Design review of a minibinder against a bacterial PTS cellobiose transporter subunit IIA

The site on subunit IIA of the bacterial PTS cellobiose transporter posed a problem of mixed chemistry. Its largely helical surface carried aliphatic and aromatic side chains interspersed with glutamates. Nonpolar groups benefit from being shielded from water, whereas carboxylates are costly to bury without a partner, so a binder had to accommodate both at close quarters.

The target sequence was: MDIDQAACTIIANAGDSKADSFSAISEAAEGRFKEASAFLTSSTEKLLKAHEVHTQLLVQEANAEELAMKFILVHASNHLAVSEISREFAEVIVNLYKEVKKQ

The starting design, a helical minibinder of 76 residues, was: SEAEELLEAAKEAARRAIERLRSSDGSRESVVKVIVFILREFYKLMSEAEKAGFSDEQITRLALRFLRFLKEELNQ

Predicted complex (target, then binder):
């Protein structure tokens, strides 16, 4: 697979996931919990796609000696980690808003 | 271990914040105060782990463990 294209795909999907996570927070703040949940689901779908491509890159990286490939992989991995943390944090924030509505 | 001690301190602080939210007037201001407090505990945990020499992977896993604890606490 083209390494540059794969890394761009990971970064784009991780970025879209992070945007969905922030949209979920915004919807929950307005009390629109069904919409918030839909954004969290969309965020997860983007992360799954990014993780699939990332796994393929890890297999390909194991067979490579190029330093540039390792930098691209590290960069993509950092975006993915940030987006995963953002998604989990967004769910916590959504749940905090729901806790208020339970009263 | 140092990692477990950092995590347990963050968990206890967050648990108390959630208890205060549950006994509060349920206002938007009360939720925002809890969100801000939890954000501060989250970044404190990551900063202390970094100062303790944890790798980025170890710090990420510690952060995720903290967030998963919060999800479970709030899902009661």
């Amino acid at each position: 697979m083209d390494i540059d294209q794969a890394a761009c795909t990971i970064i784009a999907n991780a970025g879209d996931s992070k945007a969905d996570s922030f949209s979920a927070i915004s919807e929950a703040a307005e009390g629109r919990f069904k919409e918030a949940s839909a954004f969290l689901t969309s965020s997860t779908e983007k992360l799954l796609k990014a993780h699939e491509v990332h796994t393929q890159l890890l297999v390909q990286e194991a067979n490579a000696e190029e330093l540039a490939m390792k930098f691209i992989l590290v960069h993509a991995s950092n975006h993915l980690a940030v987006s995963e943390i953002s998604r989990e944090f967004a769910e916590v924030i959504v749940n905090l808003y729901k806790e208020v509505k339970k009263q | 271990s140092e990692a477990e001690e950092l995590l347990e301190a963050a968990k206890e602080a967050a648990r108390r914040a959630i208890e205060r939210l549950r006994s509060s007037d349920g206002s938007r201001e009360s939720v925002v105060k809890v969100i801000v407090f939890i954000l501060r505990e989250f970044y404190k945990l990551m900063s202390e782990a970094e100062k303790a020499g944890f790798s980025d992977e170890q710090i990420t896993r510690l952060a995720l463990r903290f967030l998963r604890f919060l999800k479970e606490e709030l899902n009661q």

Every structure and every effect on binding described here was computed, and none was measured. Each mutant carried a single edit, chosen by a script, and was compared with the parent sequence, meaning the best design up to that point.

Mutant 1. G26F, in a binder loop, lowered predicted affinity. The edit replaced a flexible glycine with a large aromatic residue. Neither the starting design nor the mutant could be placed reliably on the target, so no contacts could account for the difference. The parent sequence kept G26.

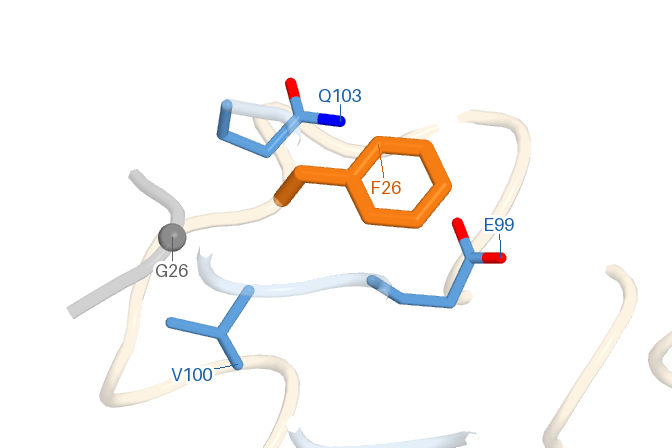
The binder's G26F edit is shown with target E99, V100 and Q103, with the old side chain gray, the new one orange and target residues blue, as in all the close-ups. Dashes in these pictures mark polar contacts in a single prediction; the discussion ignores those that don't recur across predictions.

Mutant 2. With I35K, in the binder's second helix, the modelled interaction got weaker. A branched hydrocarbon side chain gave way to a long, positively charged one. The binding mode was uncertain before and after, so it was only a guess that this position needed to be nonpolar. The edit was dropped.

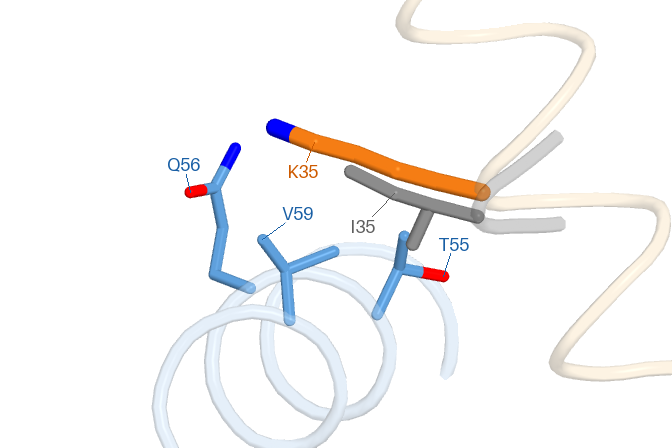
The I35K edit is shown with target T55, Q56 and V59, with the old binder laid onto the new pose.

Mutant 3. L67E, in the third helix, was expected to give a weaker binder. Exchanging leucine for glutamate removed nonpolar surface and added a negative charge, which may have suited an acidic site poorly. Neither design had a dependable pose against which to check that idea, and L67 stayed.

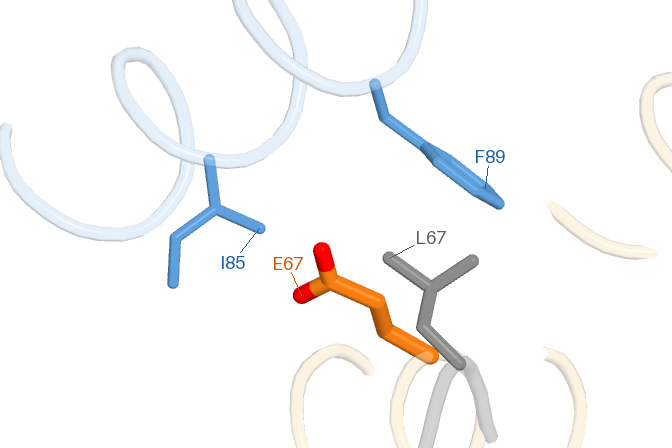
The L67E edit is shown with target I85 and F89, with the old binder laid onto the new pose.

Mutant 4. After L70V, also in the third helix, predicted affinity was lower. Valine is shorter than leucine and less favorable in a helix, and either property could have mattered. The binder's position on the target remained unresolved, leaving no contacts to interpret, and the parent sequence was unchanged.

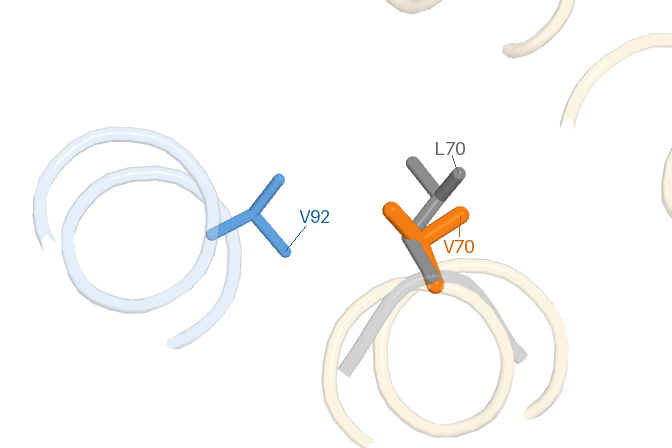
The L70V edit is shown with target V92.

Mutant 5. Q76D, at the binder's C-terminus, left predicted affinity about the same. It turned a neutral amide side chain into a shorter, acidic one just beyond the third helix. Neither version settled into a trustworthy binding mode, and the starting design remained the parent sequence.

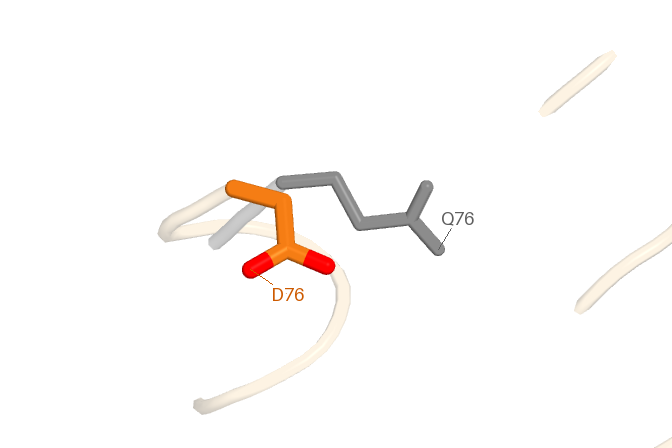
The Q76D edit is shown with no target residue close enough to be drawn.

Mutant 6. F42R, in the second helix, made the modelled interaction stronger. The binder now had a defined pose, although R42 itself only grazed target I85. Elsewhere in that pose, binder K71 formed salt bridges with target E88 and E91, and binder L21 lay against target E99 and V100. Added positive charge may have suited the acidic surface, or removing the ring may have let the helices seat properly, but the arginine's own contact was too slight to explain the gain. F42R was carried forward.

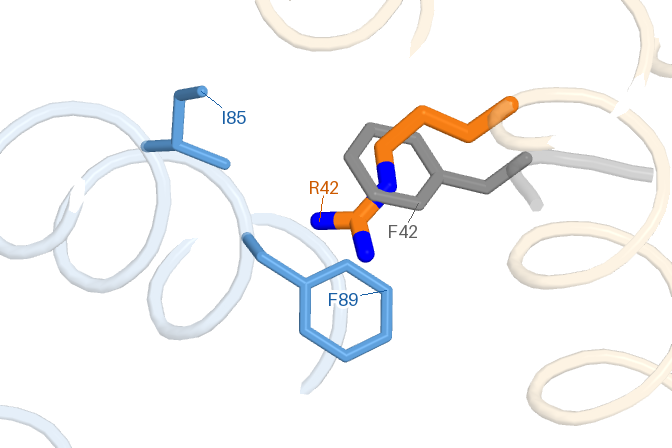
The F42R edit is shown with target I85 and F89.

Mutant 7. When G26F was made in the parent sequence carrying R42, predicted affinity was much lower. The loop glycine had only brushed target V100 and Q103, and with phenylalanine there the binder lost its defined pose. The loop may have needed glycine's small size or its unusual backbone freedom. The edit was discarded.

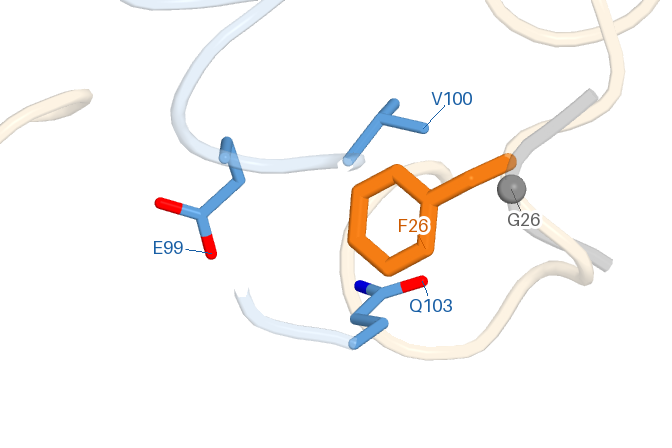
The G26F edit is shown with target E99, V100 and Q103, with the mutant laid onto the earlier design's pose.

Mutant 8. K71F, in the third helix, was expected to make a far weaker binder. The lysine had formed salt bridges with target E88 and E91, rested against E91 and made a backbone hydrogen bond with target N95. It also lay near the like charge of target R87. Phenylalanine could not pair with the glutamates, and the mutant had no reliable placement, which suggested that the salt bridges were worth more than any repulsion from R87 cost. K71 was retained.

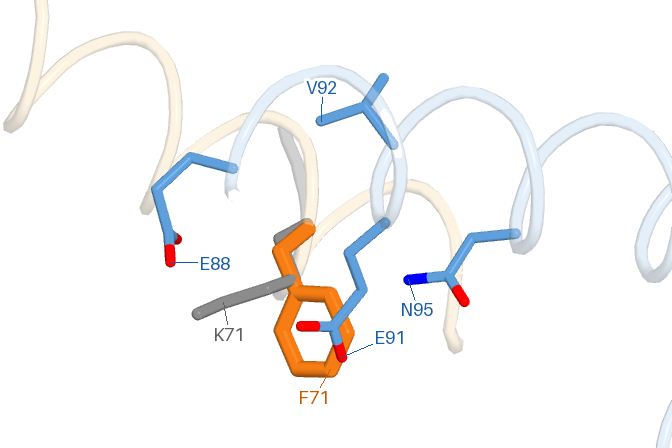
The K71F edit is shown with target E88, E91, V92 and N95, with the mutant laid onto the earlier design's pose.

Mutant 9. L21F, in the first helix, raised predicted affinity. The leucine had contacted target E99 and V100 and made a backbone hydrogen bond with target Q103, whereas the phenylalanine lay against target L96 and E99. Binder V31 exchanged its contact with target V100 for one with L96, and binder A63 reached target I85. Meanwhile binder R22 lost both its packing and its salt bridge with target E99. Better coverage of the nonpolar L96 plausibly outweighed that loss, and L21F joined F42R in the parent sequence.

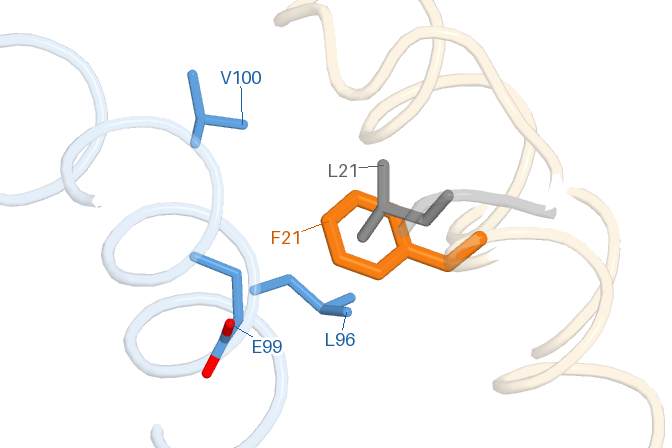
The L21F edit is shown with target L96, E99 and V100.

Mutant 10. With G26F added to the parent sequence carrying F21 and R42, the modelled interaction got much weaker. Glycine had lightly touched target V100, while phenylalanine found no lasting partner and the binder shifted. Binder R28 lost its hydrogen bond to the backbone of target A29, and binder V31 and A63 came away from target L96 and I85, respectively. The loop edit thus appeared to disturb even distant parts of the interface. It was not kept.

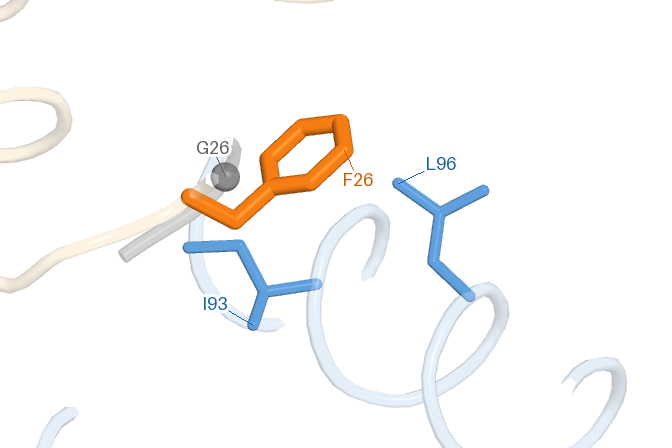
The G26F edit is shown with target I93 and L96, with the old binder laid onto the new pose.

Mutant 11. D25L, in the same loop, lowered predicted affinity sharply. The aspartate had made no persistent contact with the target, yet the mutant could no longer be placed with confidence, so direct contacts did not explain the result. Aspartate often stabilizes turns through local hydrogen bonds that leucine cannot make, and a role in shaping the loop was one possibility. D25 stayed.

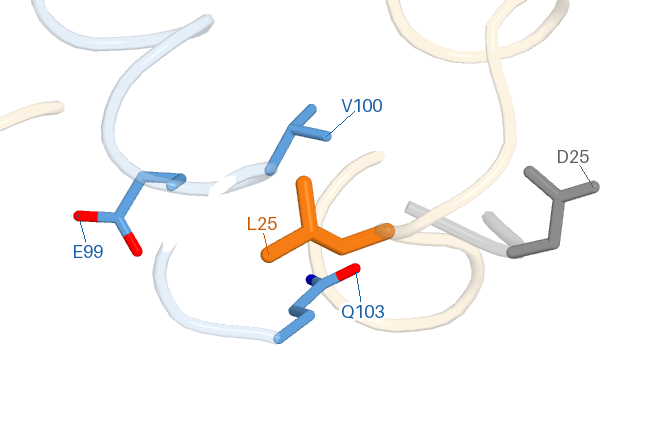
The D25L edit is shown with target E99, V100 and Q103, with the mutant laid onto the earlier design's pose.

Mutant 12. L74M, near the end of the third helix, was expected to yield a much weaker binder. Leucine had nestled against target N95, L96 and E99, and with methionine the binding mode became uncertain. Both residues are nonpolar and similar in size, so the site may have depended on leucine's branched shape and lower flexibility. The parent sequence kept L74.

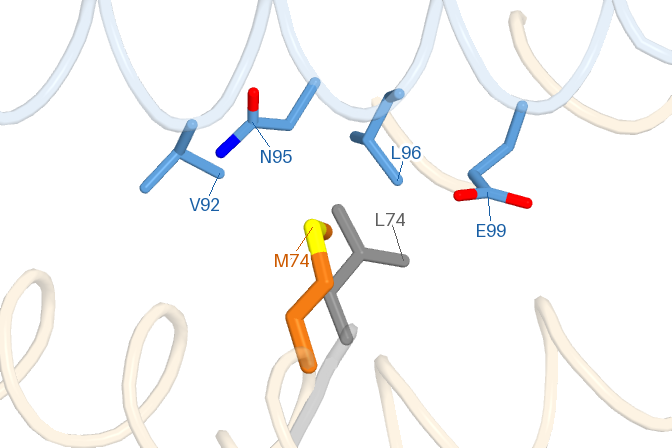
The L74M edit is shown with target V92, N95, L96 and E99.

Mutant 13. After V31F, in the second helix, predicted affinity was far lower. Valine had fitted against target L96 and Y97, whereas the phenylalanine mutant had no dependable pose. The ring matched those neighbors in chemistry but was probably too large for the space between the helices. The edit was dropped.

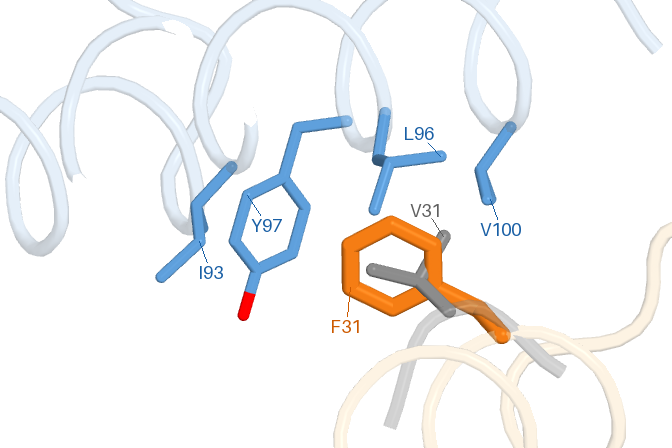
The V31F edit is shown with target I93, L96, Y97 and V100.

Mutant 14. I35A, one turn further along the second helix, strengthened the modelled interaction. Alanine kept the contact that isoleucine had made with target I93, and binder F21 gained one with target V100. A smaller side chain may have let the helices settle together more comfortably. That reading also fitted the weaker prediction for the long, charged lysine in mutant 2, although that edit had been made in a different background. I35A was carried forward.

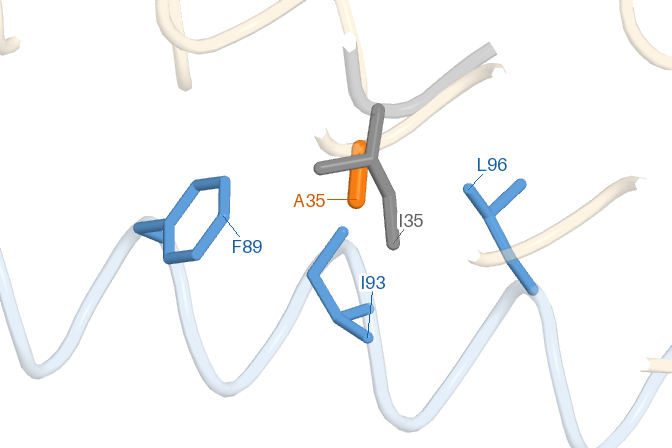
The I35A edit is shown with target F89, I93 and L96.

Mutant 15. With G26I in the loop, predicted affinity was lower. Where glycine had only skimmed target V100, isoleucine packed against V100 and Q103 and made a backbone hydrogen bond with Q103. Binder R22 gained a salt bridge with target E99, and binder R68 and L74 gained contacts with target E88 and V92, respectively. In exchange, binder F21, R28 and K71 lost their respective contacts with target V100, Y97 and V92. These trades did not clearly explain the decline, though the loop may have paid a conformational price for losing glycine. G26 was retained.

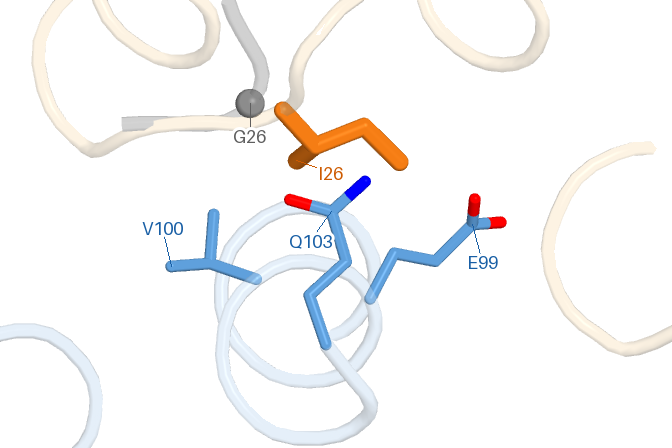
The G26I edit is shown with target E99, V100 and Q103.

Mutant 16. G26F, made in the parent sequence that now included A35, greatly weakened the modelled interaction. Glycine's glancing contact with target V100 gave way to a complex with no reliable arrangement. Phenylalanine had lowered predicted affinity in every background tried, and isoleucine had lowered it too, suggesting that this loop position tolerated bulky residues poorly. The parent sequence was unchanged.

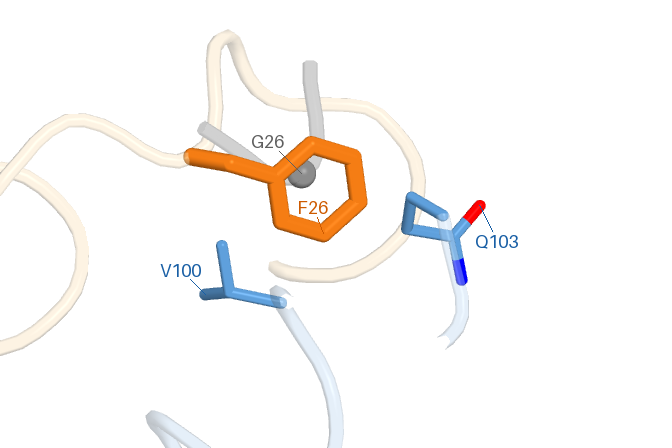
The G26F edit is shown with target V100 and Q103.

Mutant 17. Y43Q, in the second helix, was expected to give a stronger binder. Neither tyrosine nor glutamine made a sustained contact with the target, so the effect was presumably indirect. Binder R22 and R68 gained salt bridges with target E99 and E88, respectively, and binder K71 gained a backbone hydrogen bond with target N95. Binder F21, K71 and L74 lost their respective packing against target V100, V92 and E99. Replacing the ring with a flexible polar side chain may have adjusted the binder's helices in favor of charge pairing. Y43Q was kept.

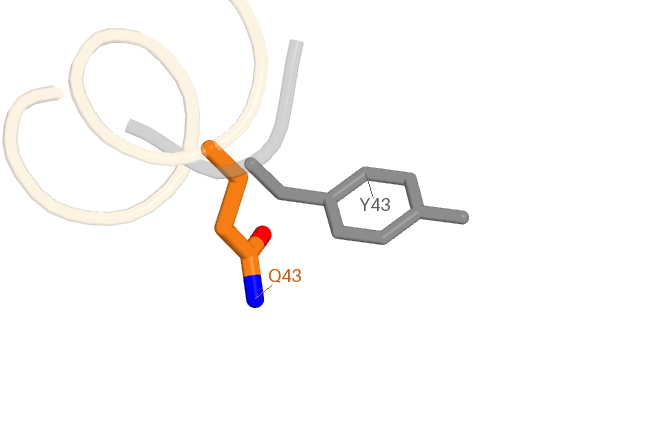
The Y43Q edit is shown with no target residue close enough to be drawn.

The best design overall combined L21F, I35A, F42R and Y43Q. Its predicted affinity was far higher than that of the starting design, and its interface was modelled with confidence.

Its sequence was: SEAEELLEAAKEAARRAIERFRSSDGSRESVVKVAVFILRERQKLMSEAEKAGFSDEQITRLALRFLRFLKEELNQ

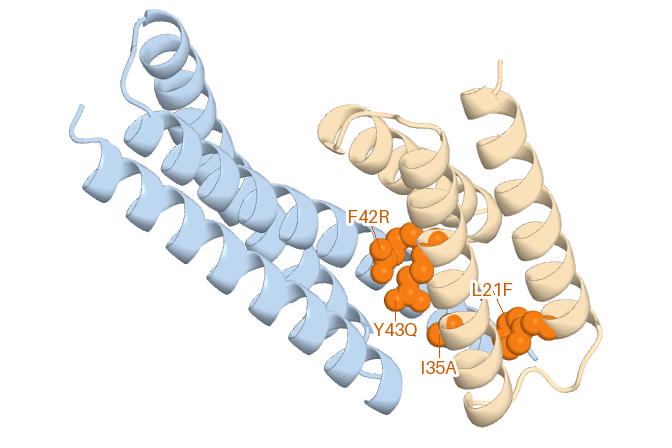
The whole final complex is shown with the target pale blue, the binder pale orange and the side chains that differ from the start as orange spheres.

The predictions favored a binder that covered the target's nonpolar stripe, from I85 to V100, with closely fitting hydrophobic side chains. On the binder's second helix, V31 met target L96 and Y97, V34 met target L96, A35 met target I93, I38 and L39 met target F89, and M46 met target I85. On the third helix, binder A63, L64 and L67 gathered around target I85, while binder L70 and L74 covered target V92. Size and shape appeared to matter at individual binder positions: an aromatic ring was preferred at 21, beside target L96, but valine was preferred at 31, alanine at 35 and leucine at 74. Several of the other packing positions were never edited, so their importance was inferred from the model alone.

Around that stripe, the predictions favored basic side chains facing the glutamates, with binder K71 paired with target E88 and E91, binder R68 with target E88, and binder R22 with target E99. Of these, only K71 was tested directly. Binder R28 added a hydrogen bond to the backbone of target A29. Arginine was preferred to phenylalanine at binder position 42, where it lay against target I85, and glutamine to tyrosine at 43, away from direct contact.

The changes most clearly disfavored by the predictions were bulky residues in place of binder G26, leucine for D25, a ring at position 31, methionine for L74 and an uncharged aromatic residue for K71. Lysine at 35, glutamate at 67 and valine at 70 were also disfavored, though only in a design whose pose was uncertain. Overall, the modelled interaction was strongest with a snug nonpolar center, positive charges along its acidic edge, and the binder's loop aspartate and glycine left intact.